# Designing a minibinder for a HEAT repeat protein

The target is a HEAT repeat domain-containing protein from Myxococcota.

Target sequence: MGLKELFGFGGGGGGRKTKVDRLTKRVTNQYAQSPDRYAAMEDLIKLGAETWEKALKLPEGSEERKALETKAEDCYIALLKRFSMVASKTIEDEEEKGWLYRRLTAIGKPMLSPIRRYVVDAEGIAWSLRIVEDVAGEAEEWEILDVLLEAHPPGYERDNRAKRQMLMHLKEIDDPRVRDLLASYLGDPEEDIRFFCTEALIENAEPESLEPLIAHLASGEESLRLRRRILDGFADLGWDLSAHAAAVRQNLDEDHSFDGAKVHRT

Starting binder: MRRRYGRVSYDFLYFLLDGDNVKDLLLSEFGDSFDPDTGEWLLDSEEELEEFLDYLRRNFGFDEYFRKRFRRYLERRRRYYERRRR

Here is the predicted structure of the unmutated complex.
């Protein structure tokens, strides 16, 4: 069993560094000088573009073309890793990320495939989602969102930064799917995520959010501030909760009352 | 009755920002605008909003993309609170 792990996946050349690996190390070195990081990013952009052009000259679906497409994507993924590093000087960090964002956005739709690969296990995705928003059509954006939803379902995550960024992005999309997706996180084990999605549903004020919110409140939400937020939302929106009268009465707090149809502040 | 230009939840900023000192720094700089009962900064003018956003940029890496999303957030909350006026 351990022999597979000892060999890794690289066969005879497992420890050998590629040009992309060396450039990645330079791009993500938080203590390097800014000109050194820029030079590595420029080299990756050039290598990616050259490799992509070579791939386009080969028949679609050929093994050689697939290998070149993967190599070009590896260059772009290496660049996306720059966004997850925080350089030691804040001004340089912000300037470099803004510069990189503009360079990658200028590449256009060829960035979508490497982003789709990158976000599967990325710790931060905010800059990747900005690029997607600029270059993708609706269907392409949802392909990437579906990858993120599969990677970050409701449930425990040791580092949920990417999940937070995904939900922040989803909240801003004008699409009928968003309400039910946000509602599915009302049961997340992290109270901050439940609270964010509760606020998003209430502020969006779609009547269809009544059912998931009262169902969640009645399920036994432990957070007092979240229970209060739901009741405040019901009062603010003036929703008719008469069909849920028992659940409402059982879950009132001292700051709210129920008249059989609507929740009120006392 | 006083109109509020914007209401910014501490929890929203904590959720949006990846900073360890969000609460302490913002309470130190904008404490007069903070309502501890609701956990919100109540921003009363465009000038105060711009000062708040510039502070976020300087101290939490709050760039133009996040400024755009933050303004959408404020607009949505303004519409929500306008619906509850009596």
């Amino acid at each position: 069993m351990g022999l597979k792990e000892l060999f890794g996946f690289g066969g005879g050349g497992g420890g050998r560094k590629t040009k992309v690996d060396r450039l990645t190390k330079r791009v993500t070195n938080q203590y390097a000088q800014s000109p050194d990081r820029y030079a590595a990013m420029e080299d990756l952009i050039k290598l990616g573009a050259e490799t992509w052009e070579k791939a386009l000259k080969l028949p679609e679906g050929s093994e050689e073309r697939k290998a070149l497409e993967t190599k070009a994507e590896d260059c772009y993924i290496a660049l996306l890793k720059r966004f997850s590093m925080v350089a030691s000087k804040t001004i340089e960090d912000e300037e470099e990320k803004g510069w990189l964002y503009r360079r990658l956005t200028a590449i256009g739709k060829p960035m979508l495939s490497p982003i789709r690969r990158y976000v599967v296990d990325a710790e931060g995705i905010a800059w990747s989602l900005r690029i997607v928003e600029d270059v993708a059509g609706e269907a392409e954006e949802w392909e990437i969102l579906d990858v993120l939803l599969e990677a970050h379902p409701p449930g425990y995550e040791r580092d949920n930064r990417a999940k937070r960024q995904m939900l922040m992005h989803l909240k801003e999309i004008d699409d009928p799917r968003v309400r039910d997706l946000l509602a599915s996180y009302l049961g997340d084990p992290e109270e901050d995520i439940r609270f964010f999605c509760t606020e998003a549903l209430i502020e969006n004020a779609e009547p269809e959010s009544l059912e998931p919110l009262i169902a969640h409140l009645a399920s036994g939400e432990e957070s007092l501030r979240l229970r209060r937020r739901i009741l405040d939302g019901f009062a603010d929106l003036g929703w008719d909760l008469s069909a849920h009268a028992a659940a409402v009465r059982q879950n009132l707090d001292e700051d709210h009352s129920f008249d059989g149809a609507k929740v009120h502040r006392t | 009755m006083r109109r509020r230009y914007g209401r910014v939840s501490y929890d929203f900023l904590y959720f949006l920002l990846d900073g360890d000192n969000v609460k302490d720094l913002l309470l130190s700089e904008f404490g007069d605008s903070f309502d501890p009962d609701t956990g919100e900064w109540l921003l009363d003018s465009e000038e105060e909003l711009e000062e708040f956003l510039d502070y976020l940029r300087r101290n939490f890496g709050f760039d133009e993309y996040f400024r755009k999303r933050f303004r959408r957030y404020l607009e949505r909350r303004r519409r929500y609170y306008e619906r509850r006026r009596r």

All structures and changes in binding described here come from computation, and none has been checked by experiment.

## Design 1

What happens when the binder takes S9N in strand 1 and Y80K in helix 4?

Prediction: Affinity is lower. Serine becomes a larger amide, and an aromatic ring becomes a flexible cation. Neither binder is placed reliably on the target, so contacts cannot explain the result.

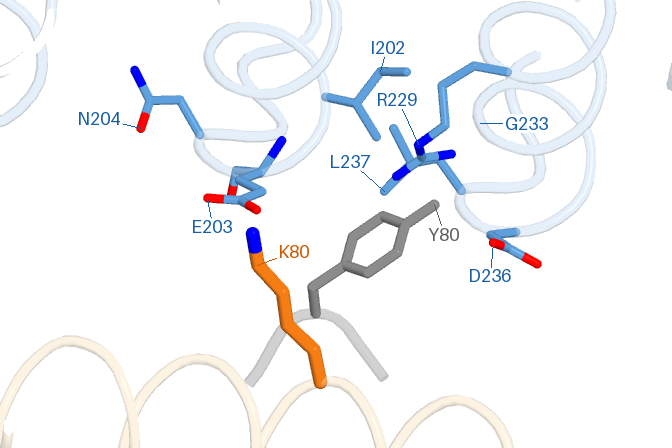
Y80K near target I202, E203, D236 and L237, with the old side chain gray, the new one orange and target residues blue. In every panel, a dashed line is a polar contact in that particular model; a bond that most other predictions lack is treated as absent in the text.

## Design 2

How about S9P in strand 1 with F66L in helix 4?

Prediction: The modelled interface deteriorates. Proline removes a backbone hydrogen-bond donor and leucine offers less surface than phenylalanine. Either might disturb the fold, but the binding geometry remains uncertain.

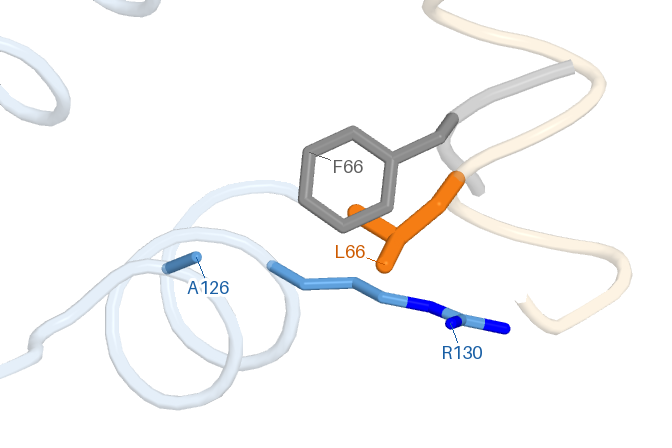
F66L with target A126 and R130.

## Design 3

What follows from Y14Q in helix 1, R57L in helix 3 and Y73F in helix 4?

Prediction: Affinity comes out lower. The mutations remove a ring, a positive charge and a hydroxyl, respectively, and no dependable complex shows which matters.

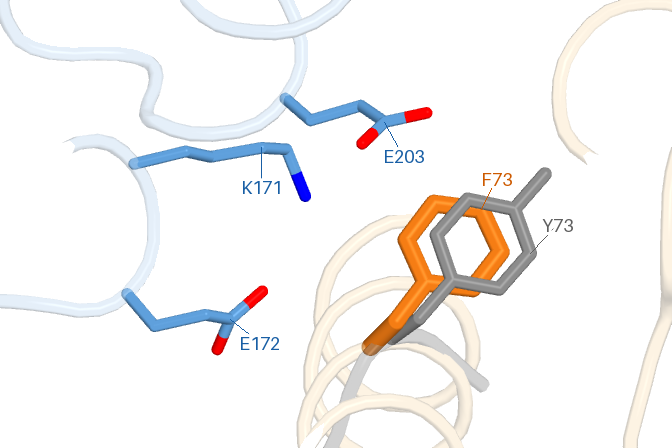
Y73F with target K171, E172 and E203.

## Design 4

Suppose helix 4 takes Y73A, R77F and R83K together?

Prediction: The modelled interface deteriorates. The helix loses one aromatic ring, gains another at the cost of a charge, and stays positive at 83. Its contacts are too uncertain to interpret.

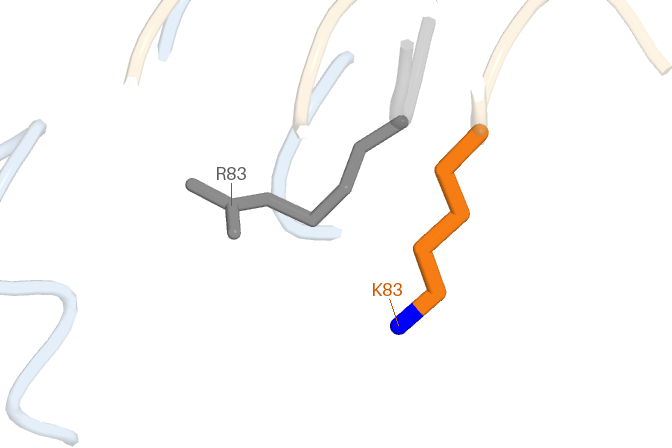
R83K, with no target residue close enough to draw.

## Design 5

What do F15V and L16I in helix 1 do alongside Y65P in helix 4?

Prediction: They give lower affinity. Valine and isoleucine branch near the backbone, and proline restricts it, so the helices may suffer. That inference rests on chemistry alone, as the binder's placement is unresolved.

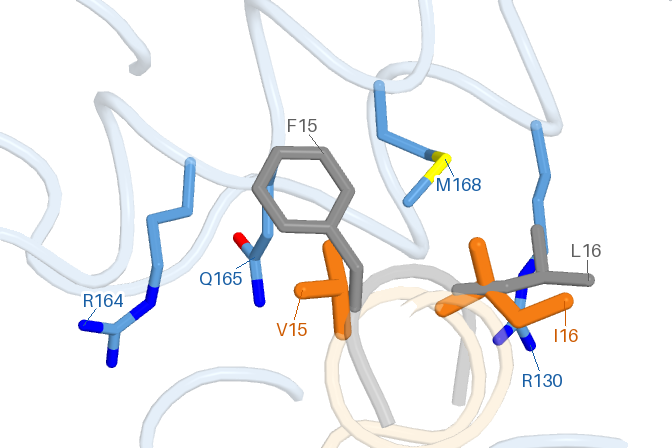
F15V and L16I with target R130, R164, Q165 and M168.

## Design 6

And F12M and F15Y in helix 1, with Y73W in helix 4?

Prediction: The modelled interface deteriorates. One ring becomes a flexible thioether, another gains a hydroxyl, and the third grows. No trustworthy contacts separate their effects.

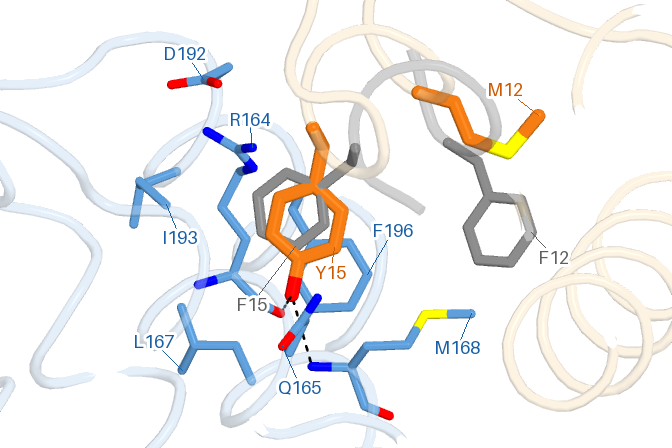
F15Y and F12M with target R164, L167, M168 and F196.

## Design 7

Which way does F12W in helix 1 with Y80E in helix 4 go?

Prediction: Affinity is lower. Extra bulk at 12 or an acid replacing the ring at 80 could be responsible, but the geometry is still unsettled. The starting binder remains the parent sequence.

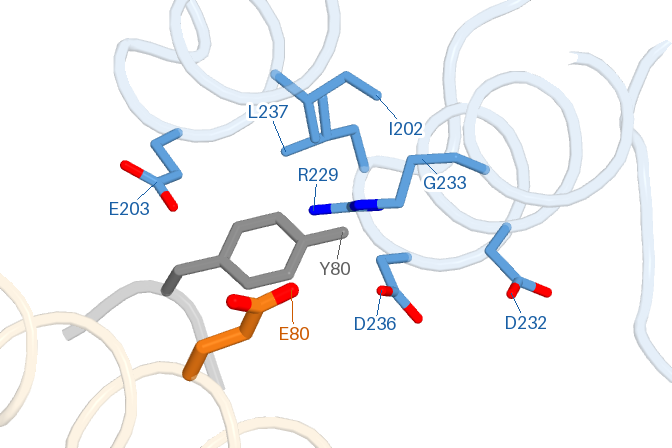
Y80E with target I202, E203, D236 and L237.

## Design 8

What if F12Y in helix 1 joins the loop mutations D37Y and G39D?

Prediction: The modelled interface improves greatly, and this becomes the parent sequence. The binder now has a well-defined placement. Its Y12 rests against target M168 and K171, its Y37 forms a backbone hydrogen bond with target R228, and its D39 makes a salt bridge to target R225.

Moving the loop's acid from 37 to 39 may align it with that arginine, while tyrosine preserves a ring for packing at 12. No single mutation can take the credit.

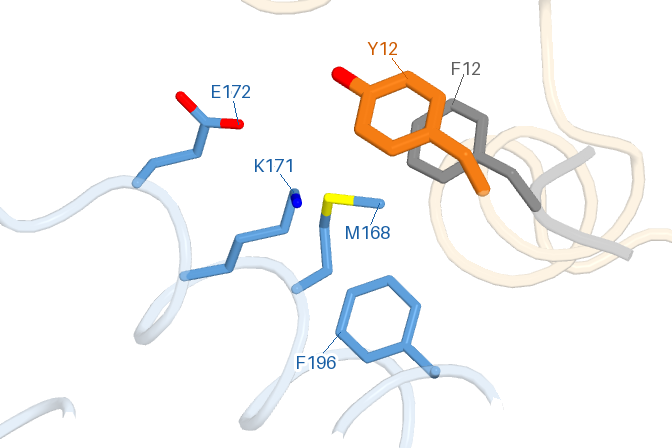
F12Y with target M168, K171, E172 and F196.

## Design 9

How does this parent sequence respond to F15N in helix 1 and Y80W in helix 4?

Prediction: Affinity is far lower, and the placement becomes unreliable. Before mutation, binder F15 nestles among target R164, L167, M168, D192, I193 and F196. Binder Y80 lies against target I202, E203, D236 and L237, hydrogen-bonding to D236. Small, polar asparagine seems ill suited to the first, largely hydrophobic patch, and tryptophan lacks the hydroxyl for the second.

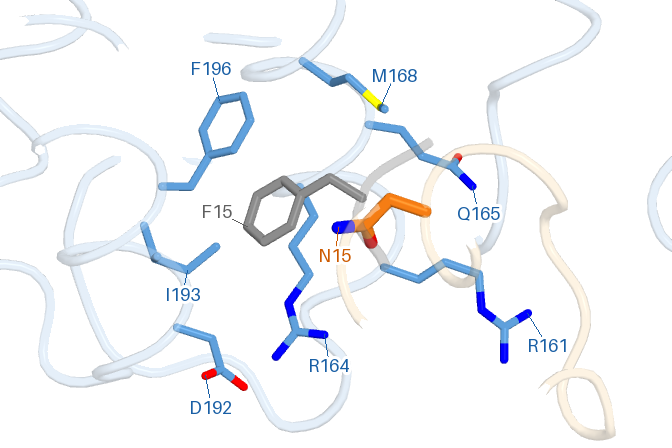
F15N with target R164, M168, I193 and F196.

## Design 10

What comes of D18Q and Y37E in the loops, plus Y65D in helix 4?

Prediction: The modelled interface deteriorates sharply, leaving no clear binding mode. Neutral glutamine cannot keep the salt bridge from binder D18 to target R161. Binder Y65 touches target R130 and hydrogen-bonds to target E133, which an aspartate might repel. The backbone bond between binder Y37 and target R228 need not require tyrosine, so that mutation is harder to judge.

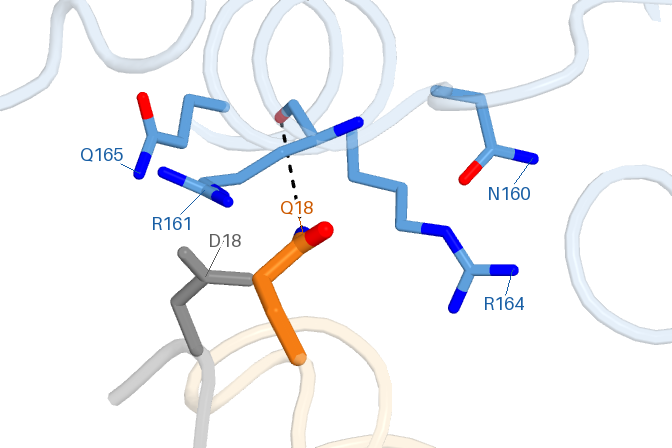
D18Q with target N160, R161, R164 and Q165.

## Design 11

What about two arginines in helix 1, Y14R and F15R?

Prediction: Affinity is much lower. Both original rings lean on target R164. Their replacements probably sacrifice packing and bring like charges together, though the new contacts cannot be assigned.

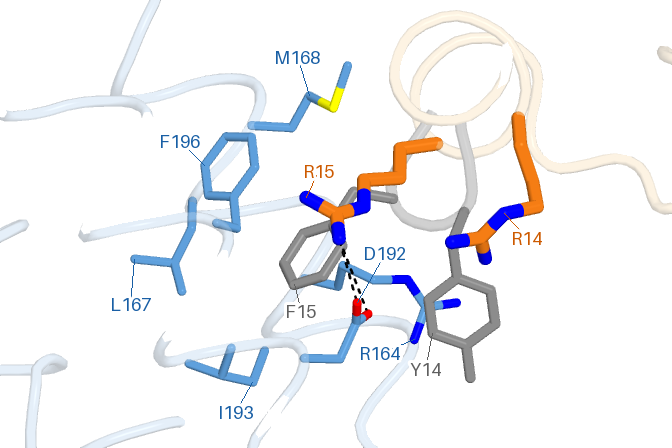
F15R and Y14R with target R164, M168, D192 and F196.

## Design 12

How do two aromatic swaps fare, F15Y in helix 1 and Y37W in a loop?

Prediction: The modelled interface deteriorates severely and loses its definition. The target patch around L167, I193 and F196 may not accommodate a hydroxyl on binder F15. Alternatively, tryptophan's bulk may shift the loop's backbone bond with target R228.

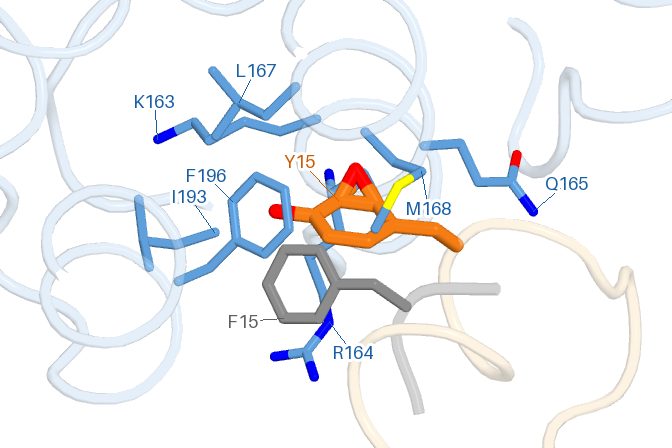
F15Y with target R164, L167, I193 and F196.

## Design 13

Where do F15K and L16Y in helix 1, with D63E in a loop, lead?

Prediction: They lead to far lower affinity and an uncertain placement. Lysine puts a charge where binder F15 supplies hydrophobic packing, tyrosine enlarges a side chain touching target M168, and glutamate lengthens the acid paired with target R130. Losing F15 is a plausible cause, but it is not isolated.

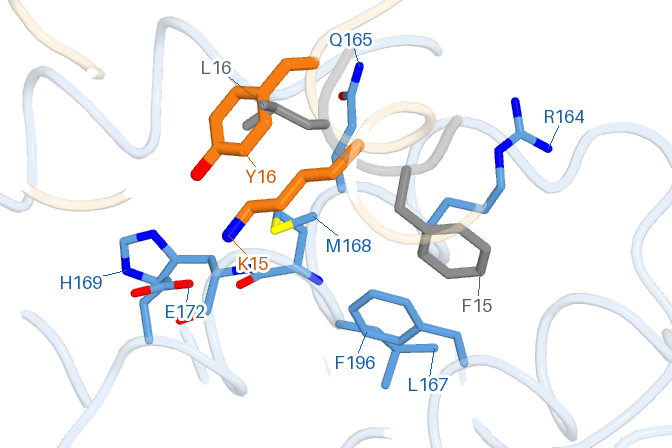
F15K and L16Y with target R164, L167, M168 and F196.

## Design 14

What results from S9T in strand 1, D11L in helix 1 and R77A in helix 4?

Prediction: The modelled interface deteriorates greatly, with no dependable arrangement. In the parent sequence, S9 hydrogen-bonds to target E199, D11 touches target F195 and pairs with target R225, and R77 bridges to target E199 and E203. Threonine retains a hydroxyl, but leucine and alanine cannot form salt bridges, which may explain the loss.

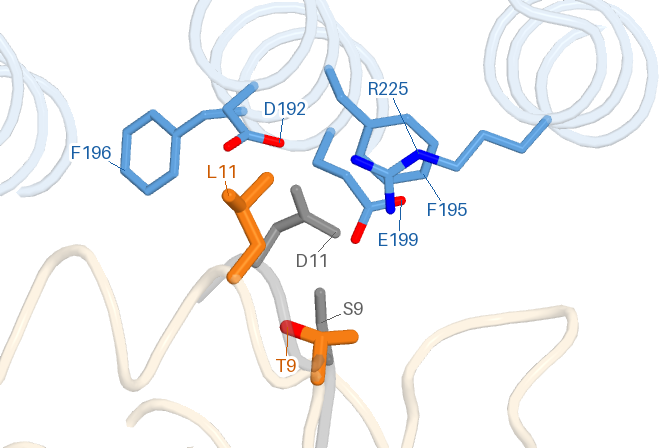
D11L and S9T with target F195, F196, E199 and R225.

## Design 15

How does R3D in a loop combine with D11T in helix 1?

Prediction: Affinity is higher, and both mutations enter the parent sequence. Binder T11 exchanges the salt bridge with target R225 for a hydrogen bond and now packs against target F196 as well as F195. Threonine's hydroxyl and methyl seem to suit this mixed surface. Binder position 3 makes no lasting target contact in either form, although an indirect contribution is possible.

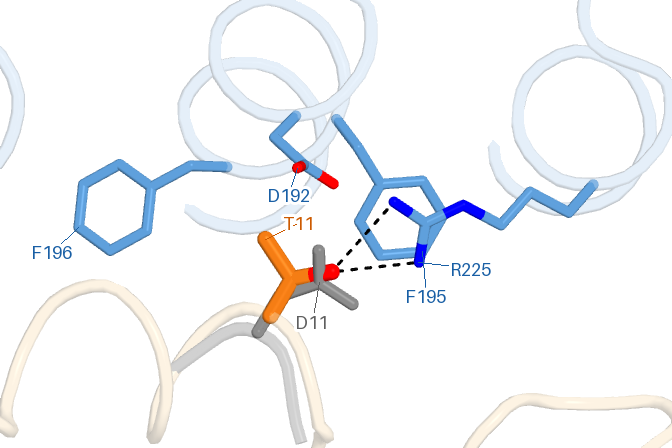
D11T with target D192, F195, F196 and R225.

## Design 16

What is the effect of T11G in helix 1, R57K in helix 3 and Y80W in helix 4?

Prediction: Affinity is far lower. Binder G11 only grazes target F196, losing target F195 and R225, and glycine may also loosen the helix. Binder position 57 brushes target E94 either way. Binder W80 keeps tyrosine's packing partners but hydrogen-bonds to the backbone of target E203 instead of to D236.

Elsewhere, binder F15 gains packing with target M168 and binder R69 a salt bridge to target E172. These apparently fail to offset the losses, which include the packing of binder R83 and R84 against target L237 and R265, respectively.

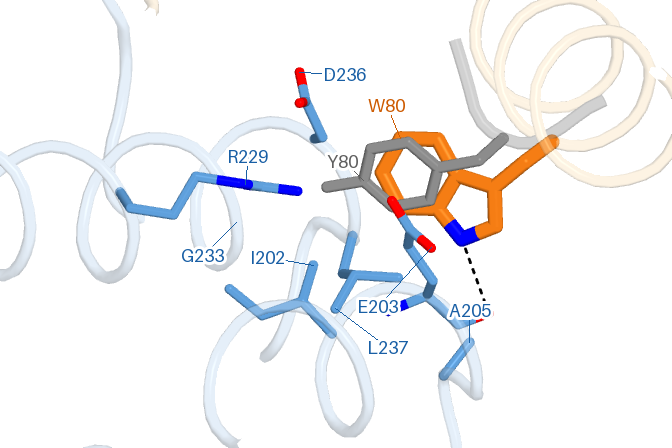
Y80W with target I202, E203, D236 and L237.

## Design 17

What happens with Y12R in helix 1 and R69L and Y80F in helix 4?

Prediction: The modelled interface deteriorates sharply. Binder R12 leaves target M168 and K171 for F196 and salt bridges with E199 and E203. Binder L69 loses arginine's bridge to target E133 and its contact with E172. Binder F80 loses the hydrogen bond to target D236 and packing with E203, while binder R83 and R84 also lose packing.

Binder T11 does gain a hydrogen bond to target D192, and binder R57 a bridge to target E94. New charge pairs, it seems, need not repay the contacts surrendered.

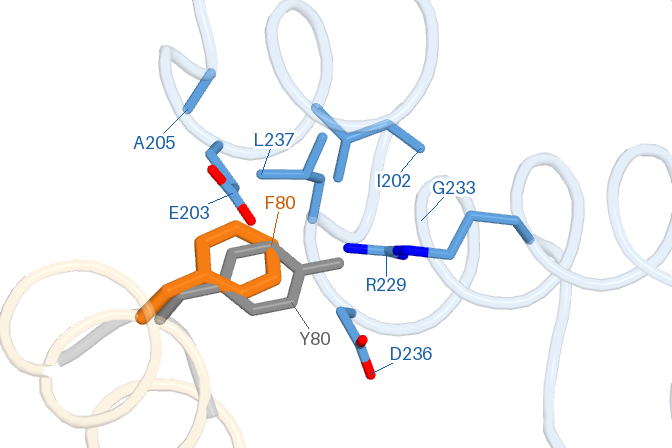
Y80F with target I202, E203, D236 and L237.

## What this target wants

Design 15 is the best overall. It carries R3D, D11T, F12Y, D37Y and G39D, with a confidently modelled interface and far higher predicted affinity than the start.

Final binder: MRDRYGRVSYTYLYFLLDGDNVKDLLLSEFGDSFDPYTDEWLLDSEEELEEFLDYLRRNFGFDEYFRKRFRRYLERRRRYYERRRR

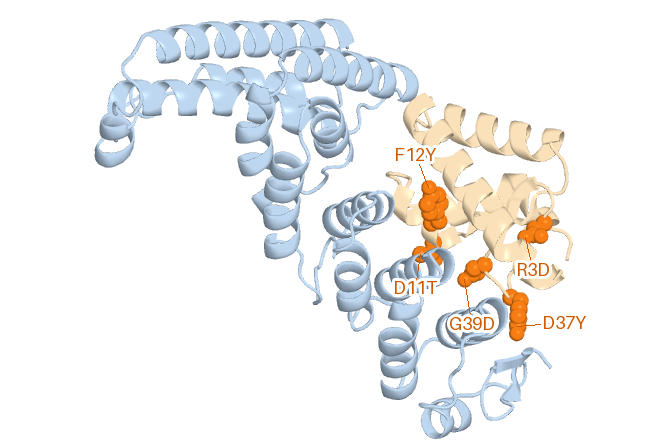
The final complex, with the target pale blue, the binder pale orange and side chains that differ from the start as orange spheres.

In binder helix 1, the predictions favor phenylalanine at 15 against target L167, I193 and F196, with tyrosine at 12 and leucine at 16 covering target M168. At 11 they favor threonine, which both packs and hydrogen-bonds.

Around this core, they favor complementary charges. Binder D18, D39 and D63 meet target R161, R225 and R130, while binder arginines 69, 72, 76 and 77 engage target E133, E172, E199 and E203. Binder tyrosines 37, 65 and 80 combine packing with hydrogen bonds to target D255, E133 and D236, respectively.

The predictions disfavor replacing binder F15 or Y80, even with other aromatics, putting glycine or leucine at 11, and removing the arginines at 69 or 77. Because every design changes several residues, each of these preferences is an inference from combined mutations.